# Reading a Greasy Helical Face with Charged Edges

How does a small protein hold on to a surface that is mostly oily but carries charge at its edges? Oily side chains want to be buried together, away from water. Charged ones want an opposite charge or water. A binder here has to satisfy both, using side chains that fit the space available.

The target is a STAS/SEC14 domain-containing protein from Hymenobacter. The binder is a 69-residue minibinder. Every structure and every verdict on binding below is inferred by computation; nothing was measured.

Target sequence: MPPSLYFENPAGRLLADAQGFVRLEWLPGSGDGAAVRAVFEQALVLLTSTGWLRMLINQQHLTPFTPEIVQWLLTDWFPRATGPGYYRWGAILSADNVFARLATTDMVGQARAQHQMLYQYFEEEPAAINWLLSQY

Starting binder sequence: NESEAAALIRKQALGFIISELDLLKKILKALKKSKKKSKTRDMYIRIAKRQIAILEELKKEVKELIAAQ

On the target, Pro67, Val70, Val98, Phe99, Leu102 and Ala103 supply the oily surface, with Arg101 and Asp106 as charged neighbors. The binder meets them with two helices. In the starting model, helix 1 offers Leu24 to the target's Leu102 and Ile27 to its Phe99. Helix 2 offers Thr40, Met43, Tyr44, Ile47, Arg50 and Gln51, and its Lys39 pairs with the target's Glu68. This design is the first incumbent. Each candidate is compared with the incumbent of the moment.

## 1. Ile27 to Val with Gln51 to Tyr

Do the substitutions Ile27 to Val and Gln51 to Tyr reduce binding to the target?

Prediction: Yes, they reduce it, and the incumbent stays. In the incumbent, Ile27 on helix 1 packs against the target's Phe99, while Gln51 on helix 2 hydrogen-bonds to Asp106. The candidate's model is too uncertain to show what replaces these contacts. Valine offers less oily surface and tyrosine is bulkier than glutamine, so either could plausibly hurt; the pair cannot say which.

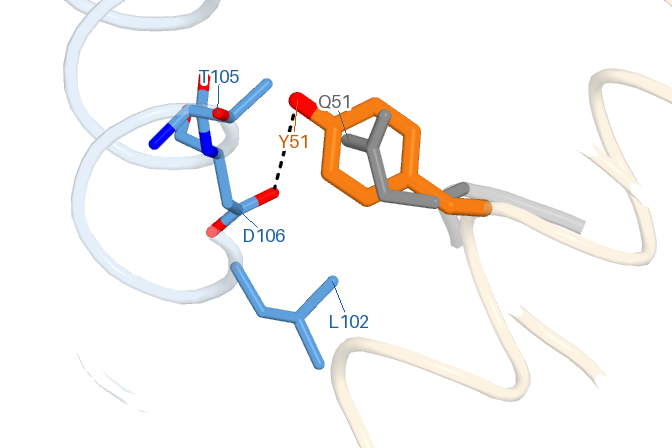
Gln51 to Tyr on the binder, near target residues Leu102, Thr105 and Asp106, with the old side chain gray, the new one orange and the target blue. These views use one predicted model apiece and draw its polar contacts as dashes; the text goes by what most predictions agree on, which may be fewer bonds.

## 2. Ile47 to Ala

What does Ile47 to Ala do to the binding of the binder?

Prediction: It enhances binding, and the candidate becomes the incumbent. Ile47, on helix 2, packs against the target's Leu102, Ala103 and Asp106. Alanine keeps Leu102 and Asp106 but loses Ala103. Elsewhere, Lys39 gains contact with Pro67, while Tyr44 and Gln51 lose hydrogen bonds to the target. The contact list alone does not explain the gain; a smaller side chain may relieve crowding.

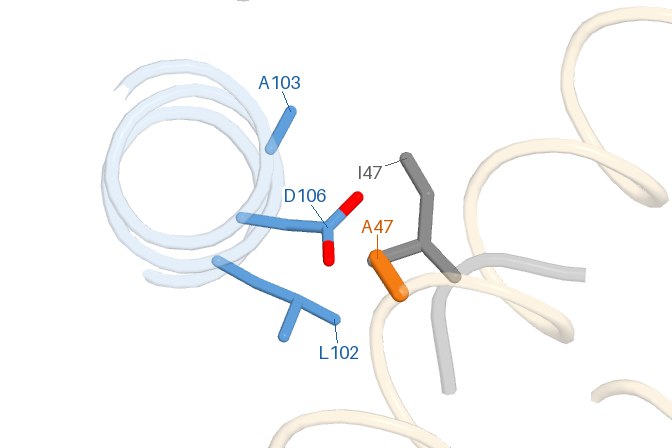
Ile47 to Ala on the binder, with target residues Leu102, Ala103 and Asp106.

## 3. Thr40 to Leu with Arg50 to Ala

In which direction do Thr40 to Leu and Arg50 to Ala push binding?

Prediction: Sharply downward, so the incumbent stays. Both positions are on helix 2. Thr40 rests on the target's Pro67, and Arg50 forms a salt bridge with Asp106. The new model is not reliable enough to read contacts from. Alanine cannot carry arginine's positive charge, so losing the partner of Asp106 is a plausible cause, though the two changes are not separated here.

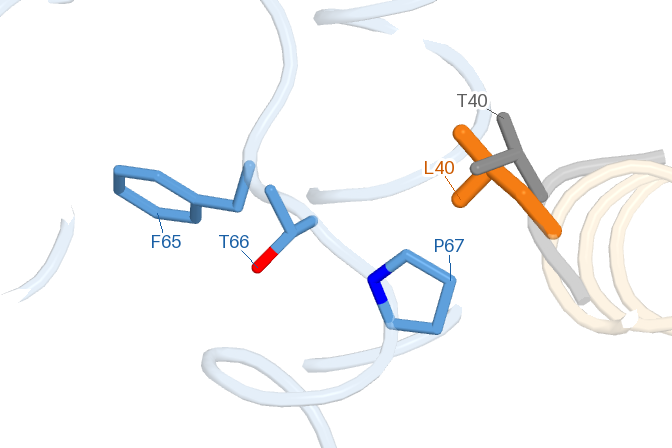
Thr40 to Leu, laid onto the earlier design's pose, with target residues Phe65, Thr66 and Pro67.

## 4. Lys39 to Ala with Lys49 to Glu

Is the variant with Lys39 to Ala and Lys49 to Glu a stronger binder than the incumbent?

Prediction: No, it is equivalent, and the incumbent is kept. Lys39, at the start of helix 2, touches the target's Pro67 and pairs with Glu68. Alanine keeps the proline contact but gives up the salt bridge. Lys49 has no steady contact with the target, and neither does its glutamate replacement. The Glu68 pairing may therefore contribute little, as exposed salt bridges often do.

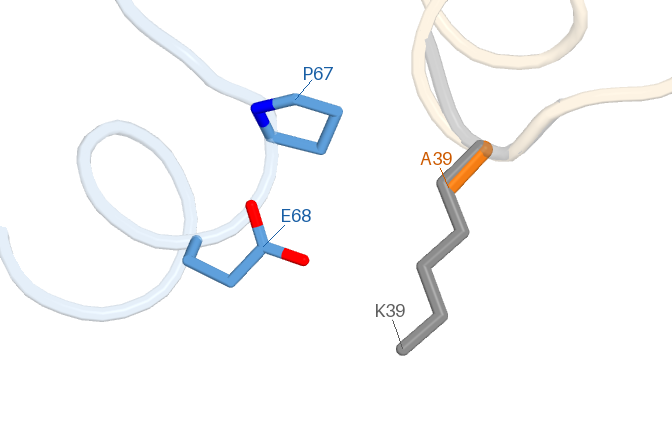
Lys39 to Ala on the binder, with target residues Pro67 and Glu68.

## 5. Leu24 to Phe with Met43 to Trp

Do Leu24 to Phe and Met43 to Trp reduce binding?

Prediction: No, they increase it, and the candidate becomes the incumbent. On helix 1, Leu24 only grazes the target's Leu102, whereas Phe24 packs firmly against it. On helix 2, Met43 covers Pro67 and Val70; Trp43 covers both and adds Ala103. Glu20 also gains a salt bridge with Arg101, Ile27 reaches Val98 and Leu31 reaches Phe99, while Lys39 loses its contacts. Larger aromatic side chains plausibly bury more oily surface, but the credit belongs to the pair.

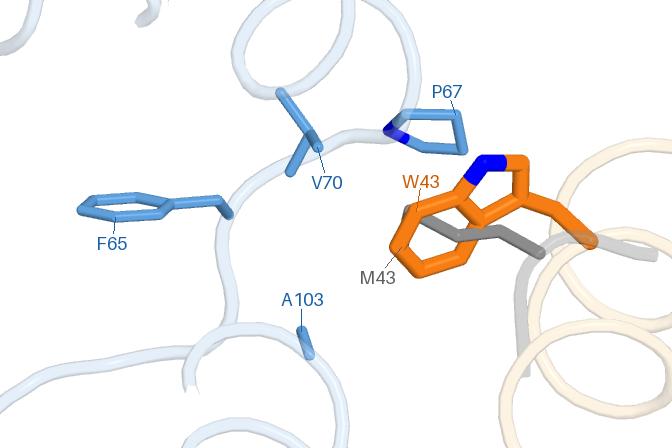
Met43 to Trp on the binder, with target residues Phe65, Pro67, Val70 and Ala103.

## 6. Leu23 to Gly with Trp43 to Tyr

What do Leu23 to Gly and Trp43 to Tyr do to binding?

Prediction: They impair it, and the incumbent stays. Leu23, on helix 1, packs against the target's Val98; glycine hardly reaches it. Tyr43 keeps Pro67 and Val70 but loses Ala103. Phe24 picks up Val98, while Leu31 lets go of Phe99. Glycine has no side chain and makes a helix more flexible, which may be part of the cost, but the two changes arrive together.

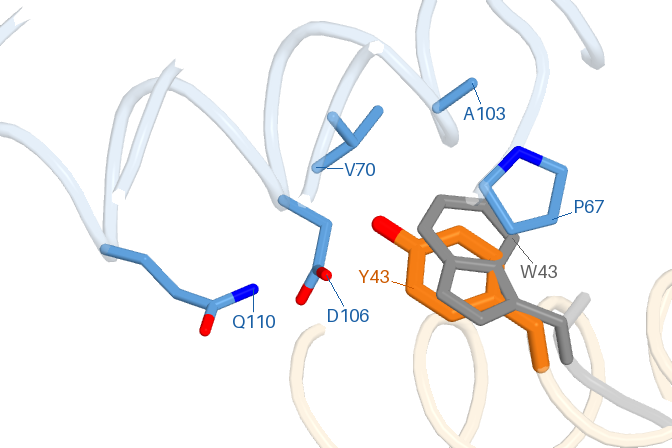
Trp43 to Tyr on the binder, with target residues Pro67, Val70, Ala103, Asp106 and Gln110.

## 7. Leu23 to Lys with Ala48 to Pro

In which direction do Leu23 to Lys and Ala48 to Pro push binding?

Prediction: Strongly downward; the incumbent is unchanged. Leu23 packs against the target's Val98, and Ala48, on helix 2, lightly touches Leu102. No dependable arrangement emerges for the candidate. Proline inside a helix usually disrupts it, and lysine puts a charge where an oily side chain was. Either could be responsible.

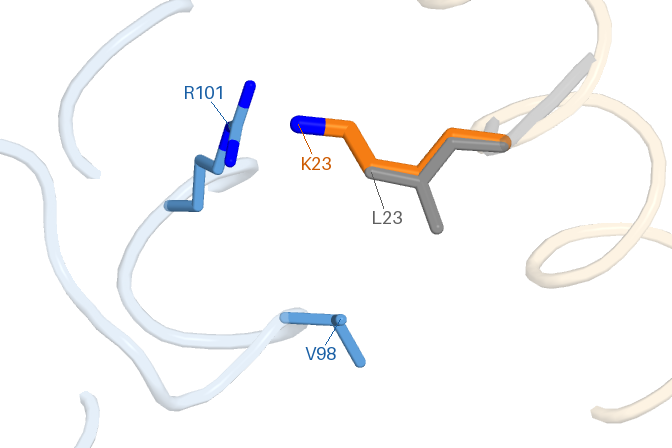
Leu23 to Lys, laid onto the earlier design's pose, with target residues Val98 and Arg101.

## 8. Ile27 to Phe with Ala47 to Gly

Is the variant with Ile27 to Phe and Ala47 to Gly stronger than the incumbent?

Prediction: No, it is far weaker, and it is set aside. Ile27 packs between the target's Val98 and Phe99, and Ala47 sits against Asp106. The modelled interface loses its certainty, so the new contacts cannot be read. Phenylalanine may be too bulky at position 27, and glycine may loosen helix 2; the pair leaves both possibilities open.

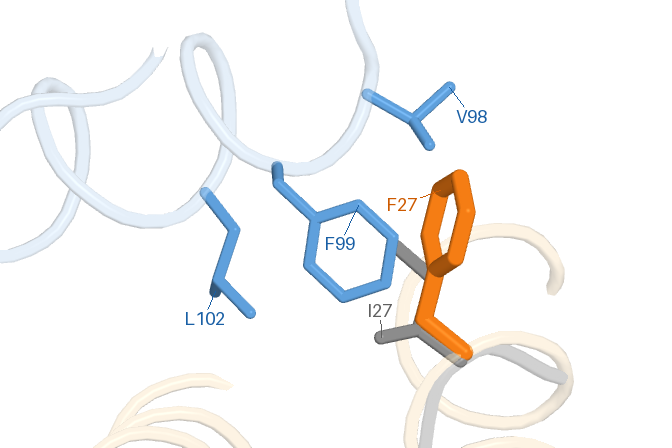
Ile27 to Phe, laid onto the earlier design's pose, with target residues Val98, Phe99 and Leu102.

## 9. Leu31 to Met with Arg50 to Phe

Do Leu31 to Met and Arg50 to Phe reduce binding?

Prediction: Yes, by a wide margin, and the incumbent remains. Leu31, toward the end of helix 1, packs against the target's Phe99, while Arg50 pairs with Asp106. The candidate has no trustworthy pose. Methionine is still oily, but phenylalanine cannot answer the negative charge of Asp106, so the change at 50 is the likelier culprit, though this is not proved.

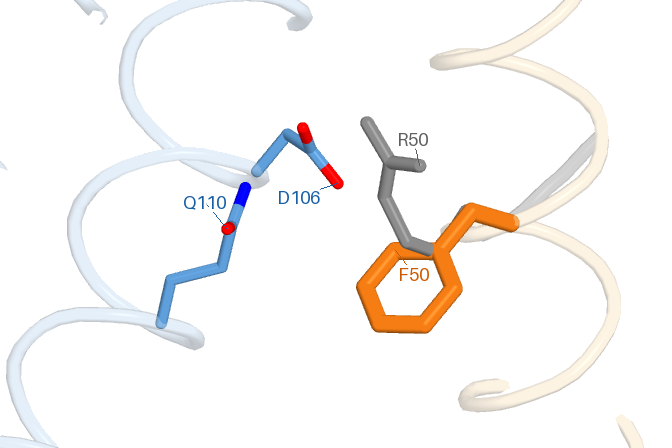
Arg50 to Phe, laid onto the earlier design's pose, with target residues Asp106 and Gln110.

## 10. Leu31 to Phe with Ala48 to Ile

What do Leu31 to Phe and Ala48 to Ile do to binding?

Prediction: They impair it severely, so neither is carried forward. Leu31 packs against the target's Phe99, and Ala48 makes only light contact with Leu102. Again the model cannot settle on an interface. Both replacements are oily but larger, so a lack of room is a reasonable guess, at one position or both.

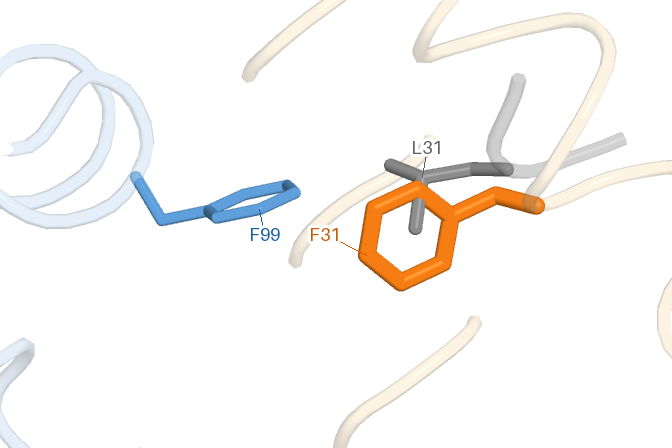
Leu31 to Phe on the binder, with target residue Phe99.

## 11. Trp43 to Phe

In which direction does Trp43 to Phe push binding?

Prediction: Nowhere; it stays put, and the incumbent keeps its tryptophan. Trp43 packs against the target's Pro67, Val70 and Ala103. Phe43 retains the first two and loses Ala103. An oily aromatic ring on Pro67 and Val70 may be what matters most here.

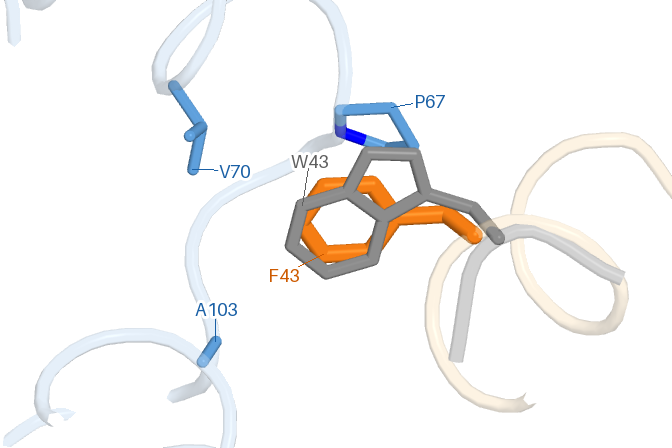
Trp43 to Phe on the binder, with target residues Pro67, Val70 and Ala103.

## 12. Thr40 to Leu

Is the Thr40 to Leu variant a stronger binder than the incumbent?

Prediction: Yes, stronger, and it becomes the incumbent. Thr40 and Leu40 both pack against the target's Pro67, but leucine is larger and oilier, which plausibly suits proline better. The gain comes even though Tyr44 loses a hydrogen bond to the backbone of Phe65 and its packing on Ala103. Leucine at 40 also appeared in candidate 3, so the loss of Arg50 looks the likelier fault there, although the incumbent has changed since.

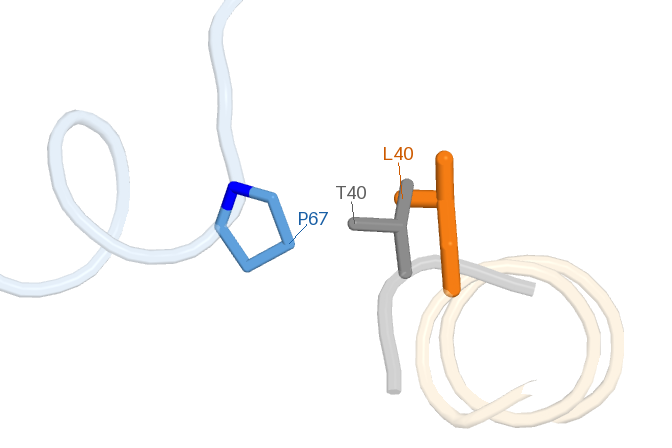
Thr40 to Leu on the binder, with target residue Pro67.

## 13. Leu23 to Thr with Ile27 to Leu

Do Leu23 to Thr and Ile27 to Leu reduce binding?

Prediction: No, they increase it, and the candidate becomes the incumbent. Leu23 packs against the target's Val98; Thr23 only brushes Val98 and Arg101. Ile27 touches Val98, Phe99 and Leu102, while Leu27 keeps just Phe99. Phe24 now covers Val98 and Glu20 packs against Arg101, but Leu31 loses Phe99. The contacts do not clearly account for the gain, which belongs to the pair.

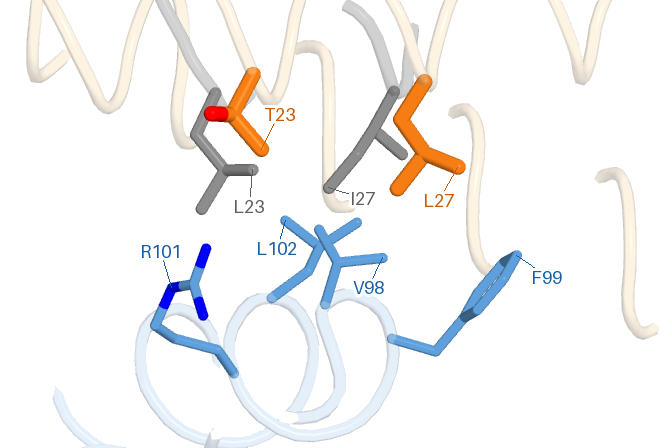
Leu23 to Thr and Ile27 to Leu on the binder, with target residues Val98, Phe99, Arg101 and Leu102.

## 14. Lys33 to Gly

What does Lys33 to Gly do to the binding of the binder?

Prediction: It leaves binding unchanged, and the incumbent is retained. Lys33 lies near the end of helix 1 and has no steady contact with the target. Nor does Gly33. With no interaction to lose, a neutral result is unsurprising.

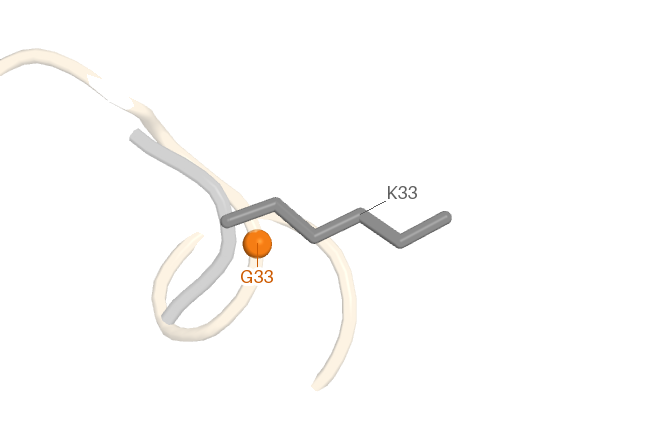
Lys33 to Gly on the binder, with no target residue close enough to be drawn.

## 15. Lys33 to Gly with Gln51 to Arg

In which direction do Lys33 to Gly and Gln51 to Arg push binding?

Prediction: Neither up nor down, so the incumbent stays. Position 33 again makes no steady contact. Gln51 packs against the target's Leu102, Thr105 and Asp106 and hydrogen-bonds to Asp106. Arg51 keeps Leu102 and Thr105 but loses Asp106, and Glu20 no longer packs against Arg101. The packing that remains may be enough to hold binding level.

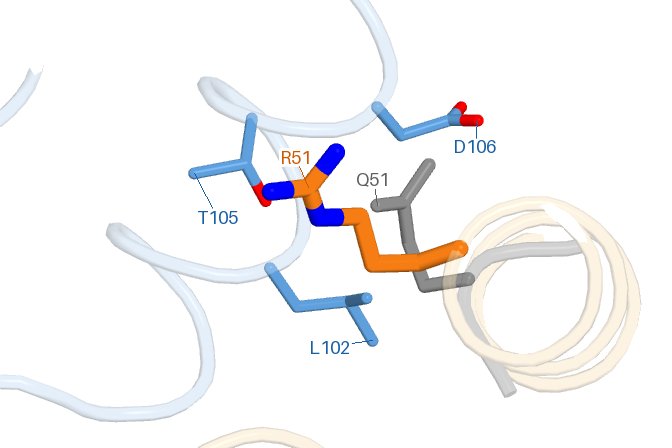
Gln51 to Arg on the binder, with target residues Leu102, Thr105 and Asp106.

## 16. Phe24 to Glu

Is the Phe24 to Glu variant stronger than the incumbent?

Prediction: No, it is far weaker, and the incumbent stands. Phe24 packs against the target's Val98 and Leu102. With glutamate, no interface can be modelled with confidence. This is a single substitution, so the loss is its own: a negative charge is probably a poor match for two oily side chains.

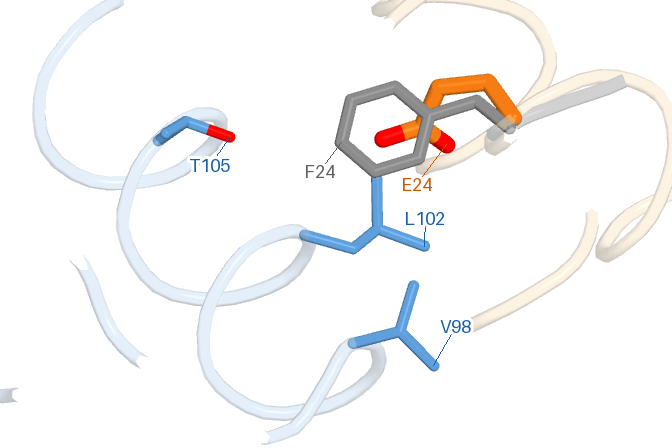
Phe24 to Glu, laid onto the earlier design's pose, with target residues Val98, Leu102 and Thr105.

## The design that emerges

The overall best is the candidate from question 13. It carries Leu23 to Thr, Leu24 to Phe, Ile27 to Leu, Thr40 to Leu, Met43 to Trp and Ile47 to Ala, and it is predicted to bind far better than the start.

Final binder sequence: NESEAAALIRKQALGFIISELDTFKKLLKALKKSKKKSKLRDWYIRAAKRQIAILEELKKEVKELIAAQ

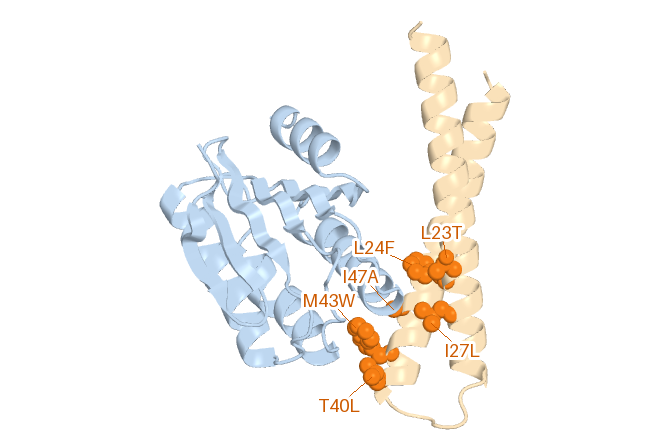
The whole final complex, with the target pale blue, the binder pale orange and the side chains that differ from the start as orange spheres.

## What does this target want from a binder?

The predictions favor an oily core. Position 24 wants a large oily side chain, such as phenylalanine, for the target's Val98 and Leu102, and should not be given a negative charge. Position 43 suits tryptophan or phenylalanine against Pro67 and Val70; tyrosine appeared only in a losing pair. Position 40 favors leucine on Pro67.

Some places seem to need restraint. Alanine is favored at 47. At 48 the original alanine looks safest, since proline and isoleucine both came in pairs that failed badly. At 27, leucine belongs to a winning pair, while valine and phenylalanine belong to losing ones. Leu31 is also best left alone, on similarly paired evidence.

At the charged edge, the predictions favor keeping Arg50 opposite Asp106: both pairs that removed it fared far worse. Glu20 opposite Arg101 is a sensible match, though it was never varied. Gln51 can apparently become arginine without loss, and positions 33 and 39 look tolerant, so effort is better spent elsewhere.